# Minibinder design against an HPt domain-containing protein from Rhodobacterales

This site posed a problem of mixed chemistry: acidic side chains lay beside exposed nonpolar ones on a mostly helical surface. A binder had to cover the nonpolar groups without burying carboxylates that lacked a partner. The target was an HPt domain-containing protein from Rhodobacterales, possibly a single domain of it. All structures and outcomes below came from a structural model, so they are plausible predictions that no experiment has verified.

Target sequence: MSLSASKQLPAGLPEVLRAAHDVFINLTTDRILQIEALTVAINKGEDPEPAAREIAQIAHKIAGVAGTLGYPDIGDLARSVEQSLKADILAGAPLQNWSSINPAIEDLLDAMEEVI

Starting minibinder, 94 residues: SVAVDFIRAVIDVFRRRGLVEEARRLQSLLERLIRGEDVQREIKRFIRKVVVEHGLIPEYLELKRQFSPDLFPGATEDDRREALREAFRFIRRA

Folding the sequences together gives this model.
């Protein structure tokens, strides 16, 4: 890793978006750790519905900008996680699909870790 | 390399916090990485899980700042919020 003064922008991203891109990347480590802590809490049964709502909220923020900033795979994974969690909550059965959602969260986290 | 040096620093944090088995496991993964095995994803997952489960987030973030200064320039939370608001304003126009 030989980054000097600035990180290389994804191909095709306009220079005017550099600040937003860099902030997104800076927040990514915090979001990775927060989502991991929330999944640990869900897996232990420690207050799992608020934890699921918080993961969906973080995923919503990621999905809203990641594709525009040059990370469509992250954006797609985040949207899928958000939608799956919210669907279970709306159905009145939070985490009923956790066995499929948890691996999707791991895929999201892996994709996020590739860019930091 | 910087990635190898970062992983060594994480191993040192694990050892200082008494996480002997975790440090041994990460040392073994590092040796596999140095030999050219494709274990970067496994290393990143392992570090993330240990850091969160054993309460090492502040130490990990400090190491990330040291080894990735361009990604973590020390900006305040207010600076981060302002940059995002400005970028979202521009993105909505585009």
């Amino acid at each position: 890793m030989s980054l000097s003064a600035s990180k290389q922008l994804p191909a095709g991203l306009p220079e005017v978006l550099r600040a937003a891109h860099d902030v997104f990347i800076n927040l990514t480590t915090d979001r990775i750790l927060q989502i991991e802590a929330l999944t640990v809490a869900i897996n232990k049964g420690e207050d799992p519905e608020p934890a699921a709502r918080e993961i969906a909220q973080i995923a919503h923020k990621i999905a809203g900008v990641a594709g525009t900033l040059g990370y469509p795979d992250i954006g797609d994974l985040a949207r899928s996680v958000e939608q799956s969690l919210k669907a279970d909550i709306l159905a009145g059965a939070p985490l009923q699909n956790w066995s499929s959602i948890n691996p999707a969260i791991e895929d999201l986290l892996d994709a996020m870790e590739e860019v930091i | 390399s910087v990635a190898v040096d970062f992983i060594r620093a994480v191993i040192d944090v694990f050892r200082r916090r008494g996480l002997v088995e975790e440090a041994r496991r990460l040392q073994s993964l590092l040796e596999r990485l140095i030999r050219g095995e494709d274990v970067q994803r496994e290393i990143k997952r392992f570090i993330r899980k240990v850091v969160v489960e054993h309460g090492l987030i502040p130490e990990y973030l400090e190491l990330k700042r040291q080894f990735s200064p361009d990604l973590f320039p020390g900006a305040t939370e207010d600076d981060r919020r302002e940059a995002l608001r400005e970028a979202f304003r521009f993105i909505r126009r585009a």

Target residues are labeled as such throughout, and all others belong to the binder. In the starting design, R45, R48 and K49 of helix 3 formed salt bridges with a cluster of target acids (E36, E106, D110 and E113). V52, along with I57, Y60 and L61 of helix 4, gathered around target L33. The following loop reached target I25 and N26, and helix 5 lay along target V16, L17, A20, V23 and L27. Each variant was built on the running best and compared with it.

1. V52R with L61I was predicted to bind far more weakly. V52 had rested against target L33, E36 and A37, and L61 against target L33, but the variant had no reliable bound pose. Arginine may have been too long for the valine's place despite the nearby acid, or the branching of isoleucine may have disturbed the packing of helix 4.

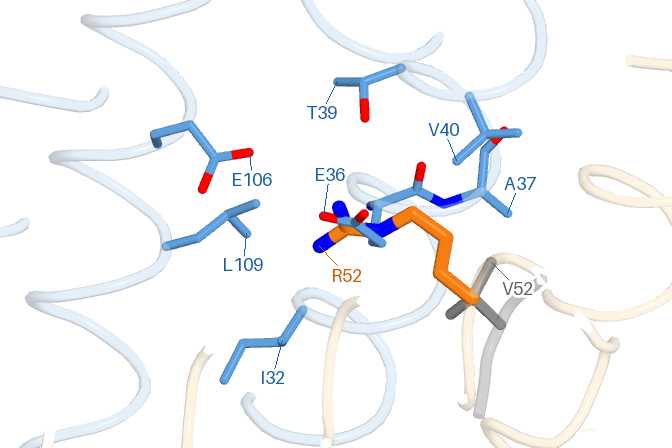
V52R laid onto the earlier design's pose near target E36, A37 and V40, with the old side chain gray, the new one orange and target residues blue, as in all close-ups. Only one of the repeated predictions is pictured each time, with dashes for its possible hydrogen bonds; the description keeps to bonds found in a majority of the models.

2. R41L and F90M left predicted binding essentially unchanged. L41 lay against target D110 as the arginine had, and M90 kept target V16 while losing L17. Some packing by R48, L71 and L84 also disappeared. Neither the charge at 41 nor the ring at 90 appeared essential, and the starting design remained the running best.

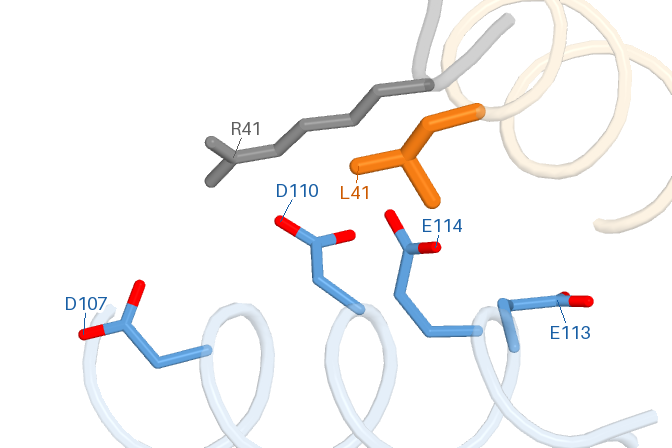
R41L beside target D110, E113 and E114.

3. With K44I and F72L, predicted binding was reduced. I44 still met target E113 but could not donate the lysine's hydrogen bond to its backbone, while position 72 only grazed the target in either form. V52 and I57 also lost contact with target L33, which may have mattered more than the hydrogen bond.

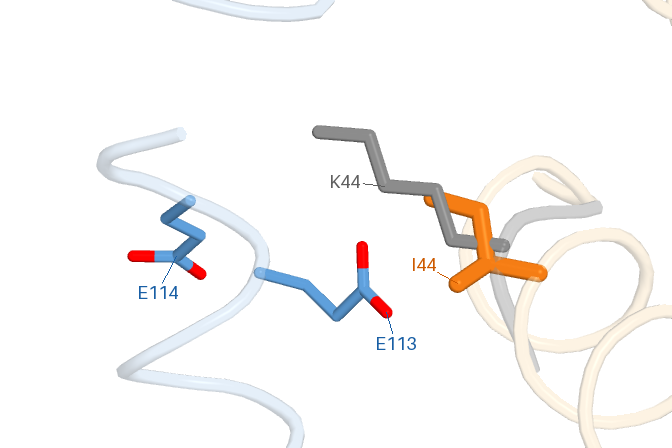
K44I beside target E113 and E114.

4. D70E together with F88Q gave a predicted gain. D70 had only brushed target S4 and S6, whereas the longer E70 lay against target K7, plausibly helped by their opposite charges. Q88 kept the phenylalanine's contact with target V65. Nearby, P73 gained target N26 and L71 lost target I25. The new reach at 70 was the more visible change, though it was not isolated. Both mutations entered the running best.

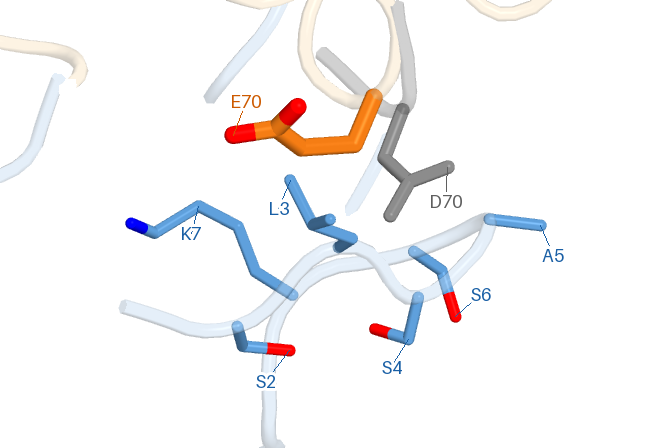
D70E near target S4, S6 and K7.

5. K49A and K64M were computed to be highly unfavorable, and the model could not place the binder with confidence. K49 had formed salt bridges with target E36 and E106, which alanine could not replace, while K64 had scarcely reached target I116. Removing a positive charge from the acidic cluster was the likelier cause, but a role for K64M remained possible.

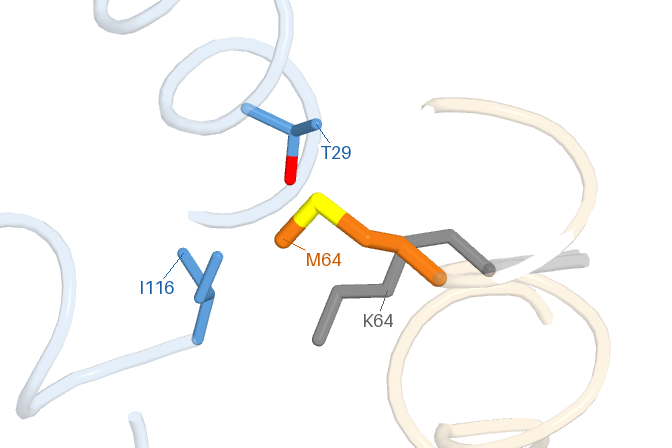
K64M near target T29 and I116.

6. The variant with E70K and A83Q ranked lower. K70 left target K7 and only skimmed S6, as might be expected of lysines repelling each other. Q83 barely reached target V23, against which the smaller alanine had packed. L71 traded target I116 for I25, P73 lost target N26, and R41 lost a salt bridge with target E114.

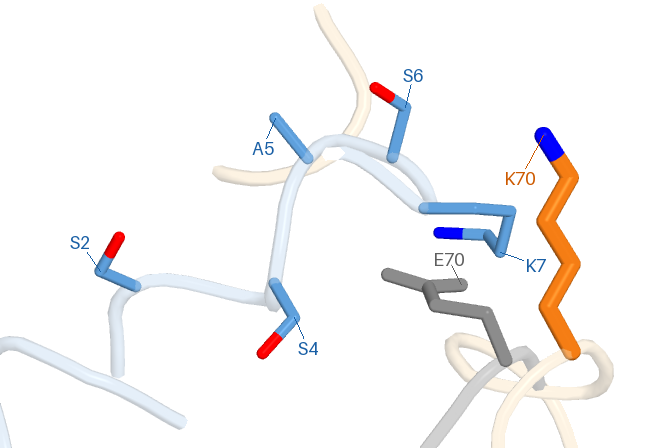
E70K near target S6 and K7.

7. E53S with F72D made no appreciable difference to predicted binding. Serine removed a negative charge that had sat close to target E36, and D72 gave up a faint contact with target N26. Neither new residue touched the target steadily. Any relief of repulsion may have been offset by the packing lost at L71, P73 and L84, and the pair was not kept.

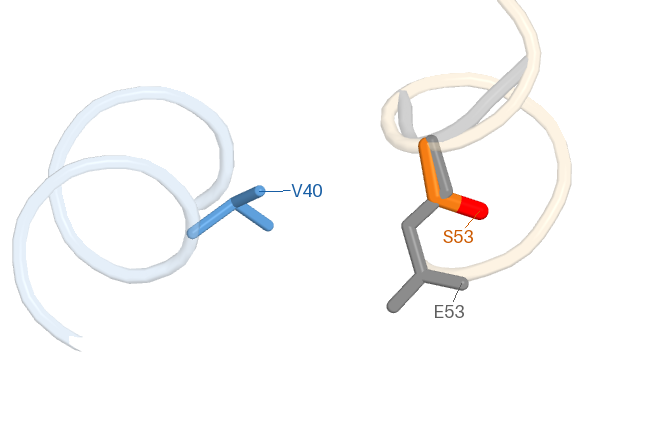
E53S near target V40.

8. Y60H and I91L produced a large predicted loss. Y60 had covered target L33, but the smaller, more polar histidine hardly touched it. L91 kept target T68 and exchanged V65 for L17. The contacts of L71 with target I116 and P73 with target N26 went too, as did the R41 salt bridge to target E114. Poorer cover of the exposed leucine was a reasonable, though unisolated, explanation.

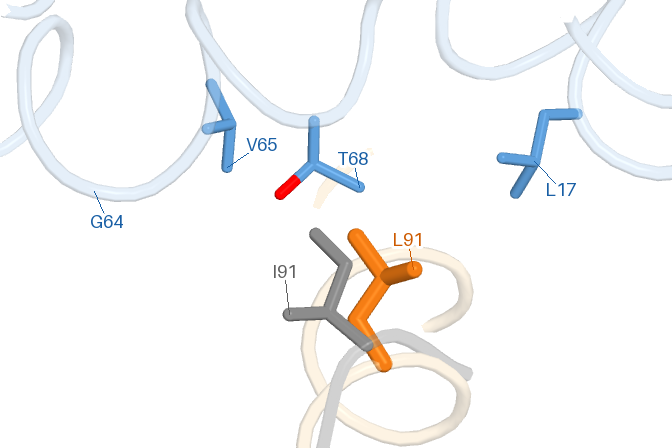
I91L among target L17, V65 and T68.

9. L61F with K64F ranked far lower. F61 lay against target D30 instead of L33, and F64 settled on target T29. F72 and A87 gained contacts, while R41 lost target D110. The added packing brought no net benefit, perhaps because a well-matched pair of leucines had been replaced by a nonpolar ring beside a carboxylate.

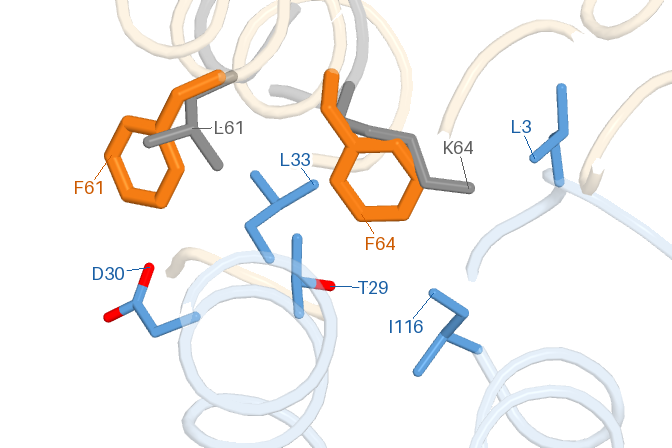
L61F and K64F near target T29, D30 and L33.

10. Predicted binding was reduced by L71E and A83L, and the binder shifted on the target. L71 had packed against target I116 and hydrogen-bonded through its backbone to target N26, but E71 held neither contact. L83 met target D30 instead of V23, and L84 lost target V23 and L27. Either the charge in the loop or the added bulk on helix 5 could have displaced the binder.

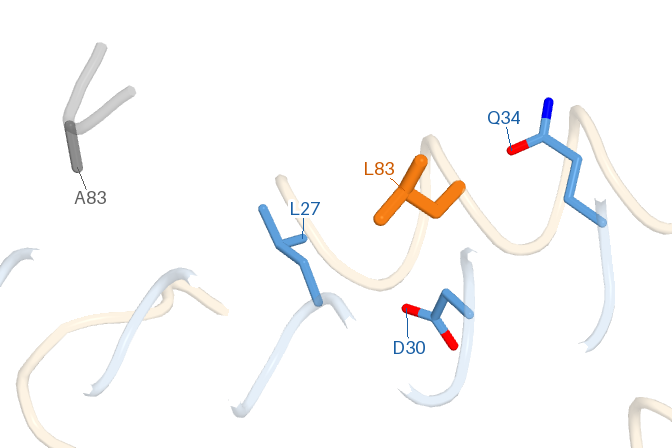
A83L near target L27 and D30, with the old binder laid onto the new pose.

11. Y60L and P73Y greatly improved predicted binding. L60 kept the contact with target L33, offering a wholly nonpolar partner, and Y73 lay against target D22, whereas the proline had met N26. A83 added target A19 and A20 to its contacts, while L84 lost target V23 and L27 and I91 lost target V65. The loop and helix 5 seemed to have found a better seat, although the credit could not be divided between the mutations. Both were carried forward in the new running best.

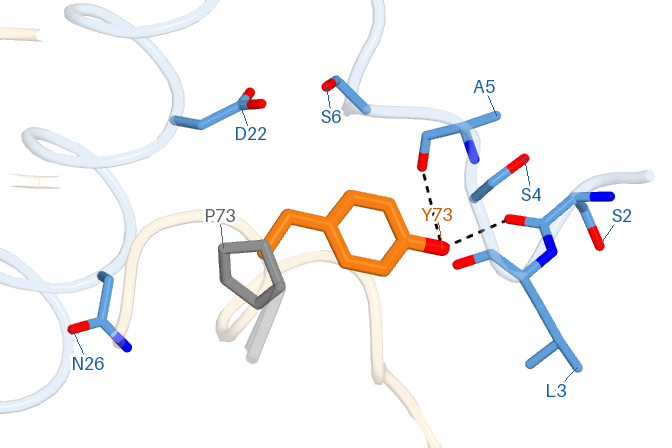
P73Y near target D22 and N26.

12. The combination of K44H and L71A was predicted to bind much more weakly. H44 stayed against target E113 without the hydrogen bond to its backbone. A71 retained its own backbone hydrogen bond to target N26 but no longer reached target I116. The pose moved, Y73 came off target D22, and R48 lost its packing on target I32 and E113 while gaining a salt bridge with target D110.

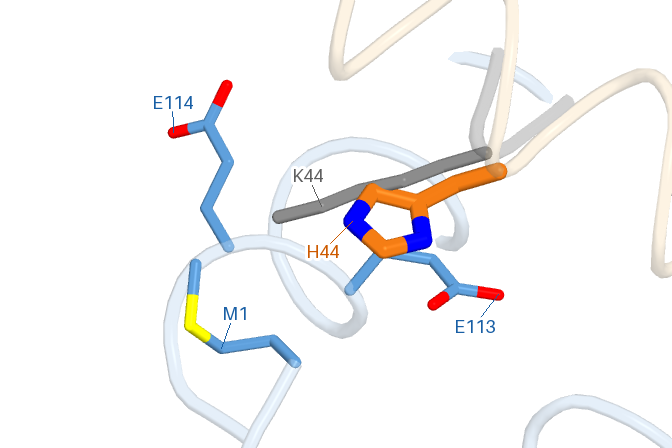
K44H near target M1, E113 and E114.

13. K44H paired with F90D ranked about level with the running best and was not kept. H44 again lacked the hydrogen bond to target E113, and R48 rearranged as in variant 12. F90 had covered target P14, V16 and L17, while D90 barely reached L17. That these losses were tolerated suggested that both positions were forgiving, and pointed to L71A as the main cause of the loss in variant 12.

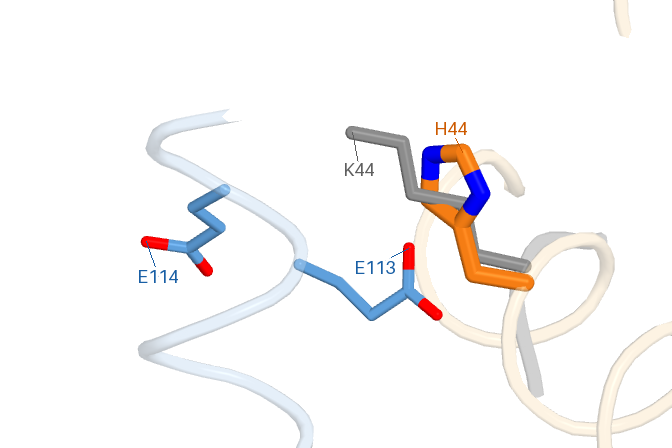
K44H beside target E113 and E114.

14. A large predicted loss followed from A75S and A83E. Position 75 gave up only a slight contact with target N26. E83 kept target V23 but lost A19 and A20, a nonpolar surface poorly suited to a carboxylate. The binder shifted, pulling L71 from target I116 and Y73 from target D22. New salt bridges from R45 and R48 did not make up the difference.

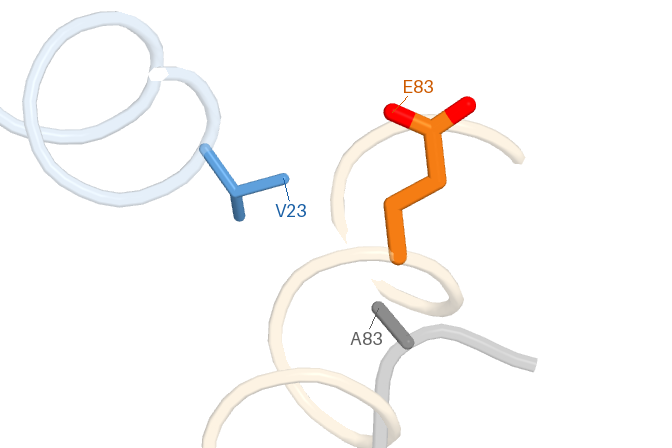
A83E beside target V23, with the old binder laid onto the new pose.

15. K44N with V52K was computed to be strongly unfavorable, leaving no dependable pose. K44 had held target E113, and V52 had sat against target E36 and A37. Because variant 13 had tolerated losing the lysine at 44, suspicion fell on V52K. As in variant 1, a long, positively charged side chain may not have fitted where the compact valine had.

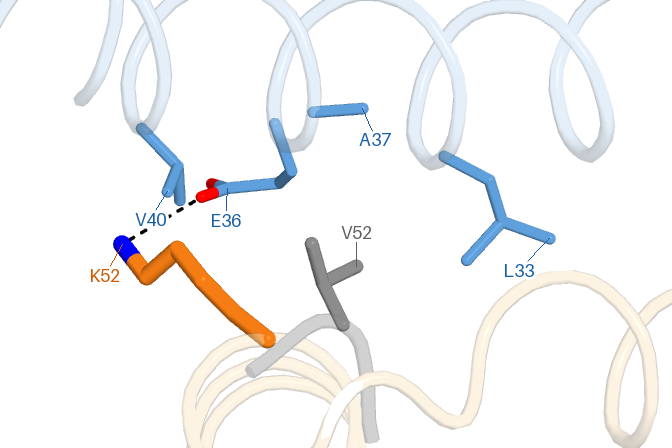
V52K near target L33, E36, A37 and V40.

16. R48D and D79H sharply reduced predicted binding, and no confident complex emerged. R48 had laid its side chain across target I32 and L109 and formed salt bridges with target E36, E106 and E113. Aspartate was too short for that packing and would have brought negative charge into the acidic cluster. D79 had only grazed target V23, so R48D was the more probable cause.

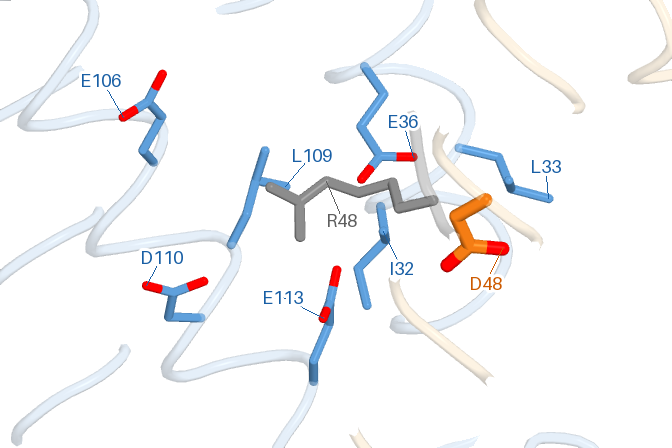
R48D among target I32, E36, E106, L109 and E113.

17. The variant carrying G74M and D79I ranked much lower and also lacked a reliable pose. G74 had lightly touched target D22, V23 and N26, and D79 target V23, so these contacts did little to explain the result. Glycine may have allowed a loop conformation or a close approach that methionine could not, though D79 had also been replaced in variant 16.

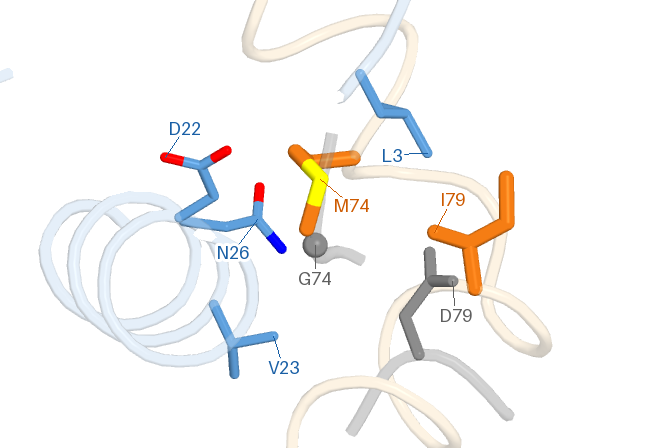
G74M and D79I near target D22, V23 and N26.

18. G74W and R93W led to a steep predicted loss. Despite its size, W74 only brushed target D22 and V23, and W93 lost the arginine's faint contact with target V16. L71 left target I116, Y73 left target D22, and A83 left target A19. This pattern fitted the idea that a large side chain at 74 unseated the loop.

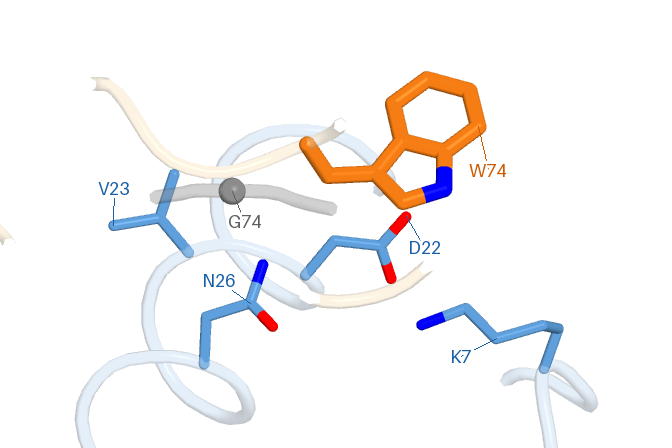
G74W near target D22, V23 and N26.

19. With L71I and A83L, the binder was predicted to bind far more weakly. I71 kept the backbone hydrogen bond to target N26 but lay against target I25 and T29 instead of I116. L83 retained target A19 while losing A20 and V23, and Y73 lost target D22. Both side chains were still nonpolar, which suggested that shape and size mattered at one or both positions.

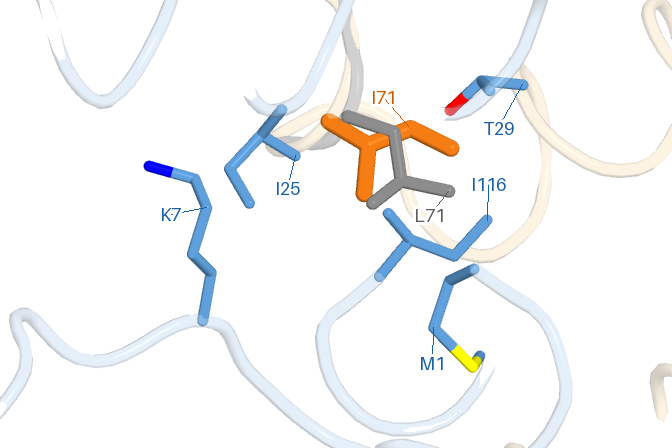
L71I near target I25, T29 and I116.

The best design overall was variant 11, which carried Y60L, D70E, P73Y and F88Q. It had a confidently modelled interface and was predicted to bind far more tightly than the starting design.

Final sequence: SVAVDFIRAVIDVFRRRGLVEEARRLQSLLERLIRGEDVQREIKRFIRKVVVEHGLIPELLELKRQFSPELFYGATEDDRREALREAQRFIRRA

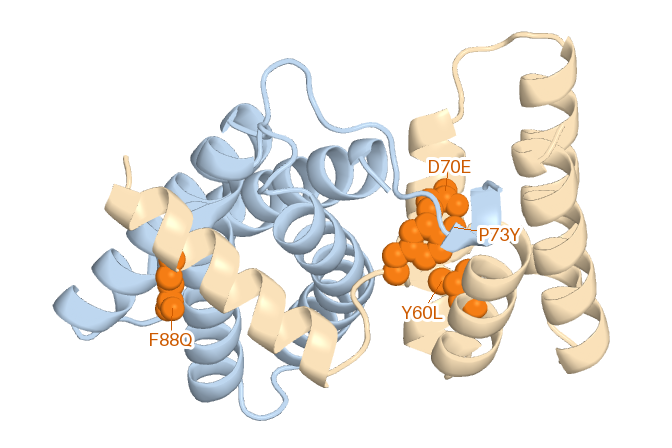
The whole final complex, with the target pale blue, the binder pale orange and the side chains that differ from the start as orange spheres.

Since mutations always came in pairs, the preferences of single positions remained inferences. At the target's acidic cluster of E36, E106, D110 and E113, the predictions favored long, positively charged side chains, especially R48 and K49, with R45 also forming a salt bridge. They favored a compact valine at 52 and aliphatic cover for target L33 from I57, L60 and L61. In the loop, the preferred combination was E70 against target K7, L71 against target I116 with its backbone bonded to N26, Y73 against target D22, and glycine at 74. On helix 5, a small A83 suited target A19, A20 and V23, supported by R80 at target V23, N26 and L27. Positions 41, 53, 72 and 90 appeared more tolerant, as did histidine at 44.

The predictions argued against removing or reversing the charges at 48 and 49, placing long basic residues at 52, and weakening the cover of target L33. They also disfavored a positive charge at 70, replacing L71, and adding bulk at 74 or 83. Extra contacts elsewhere did not rescue predicted binding once the loop had lost its seat on the target.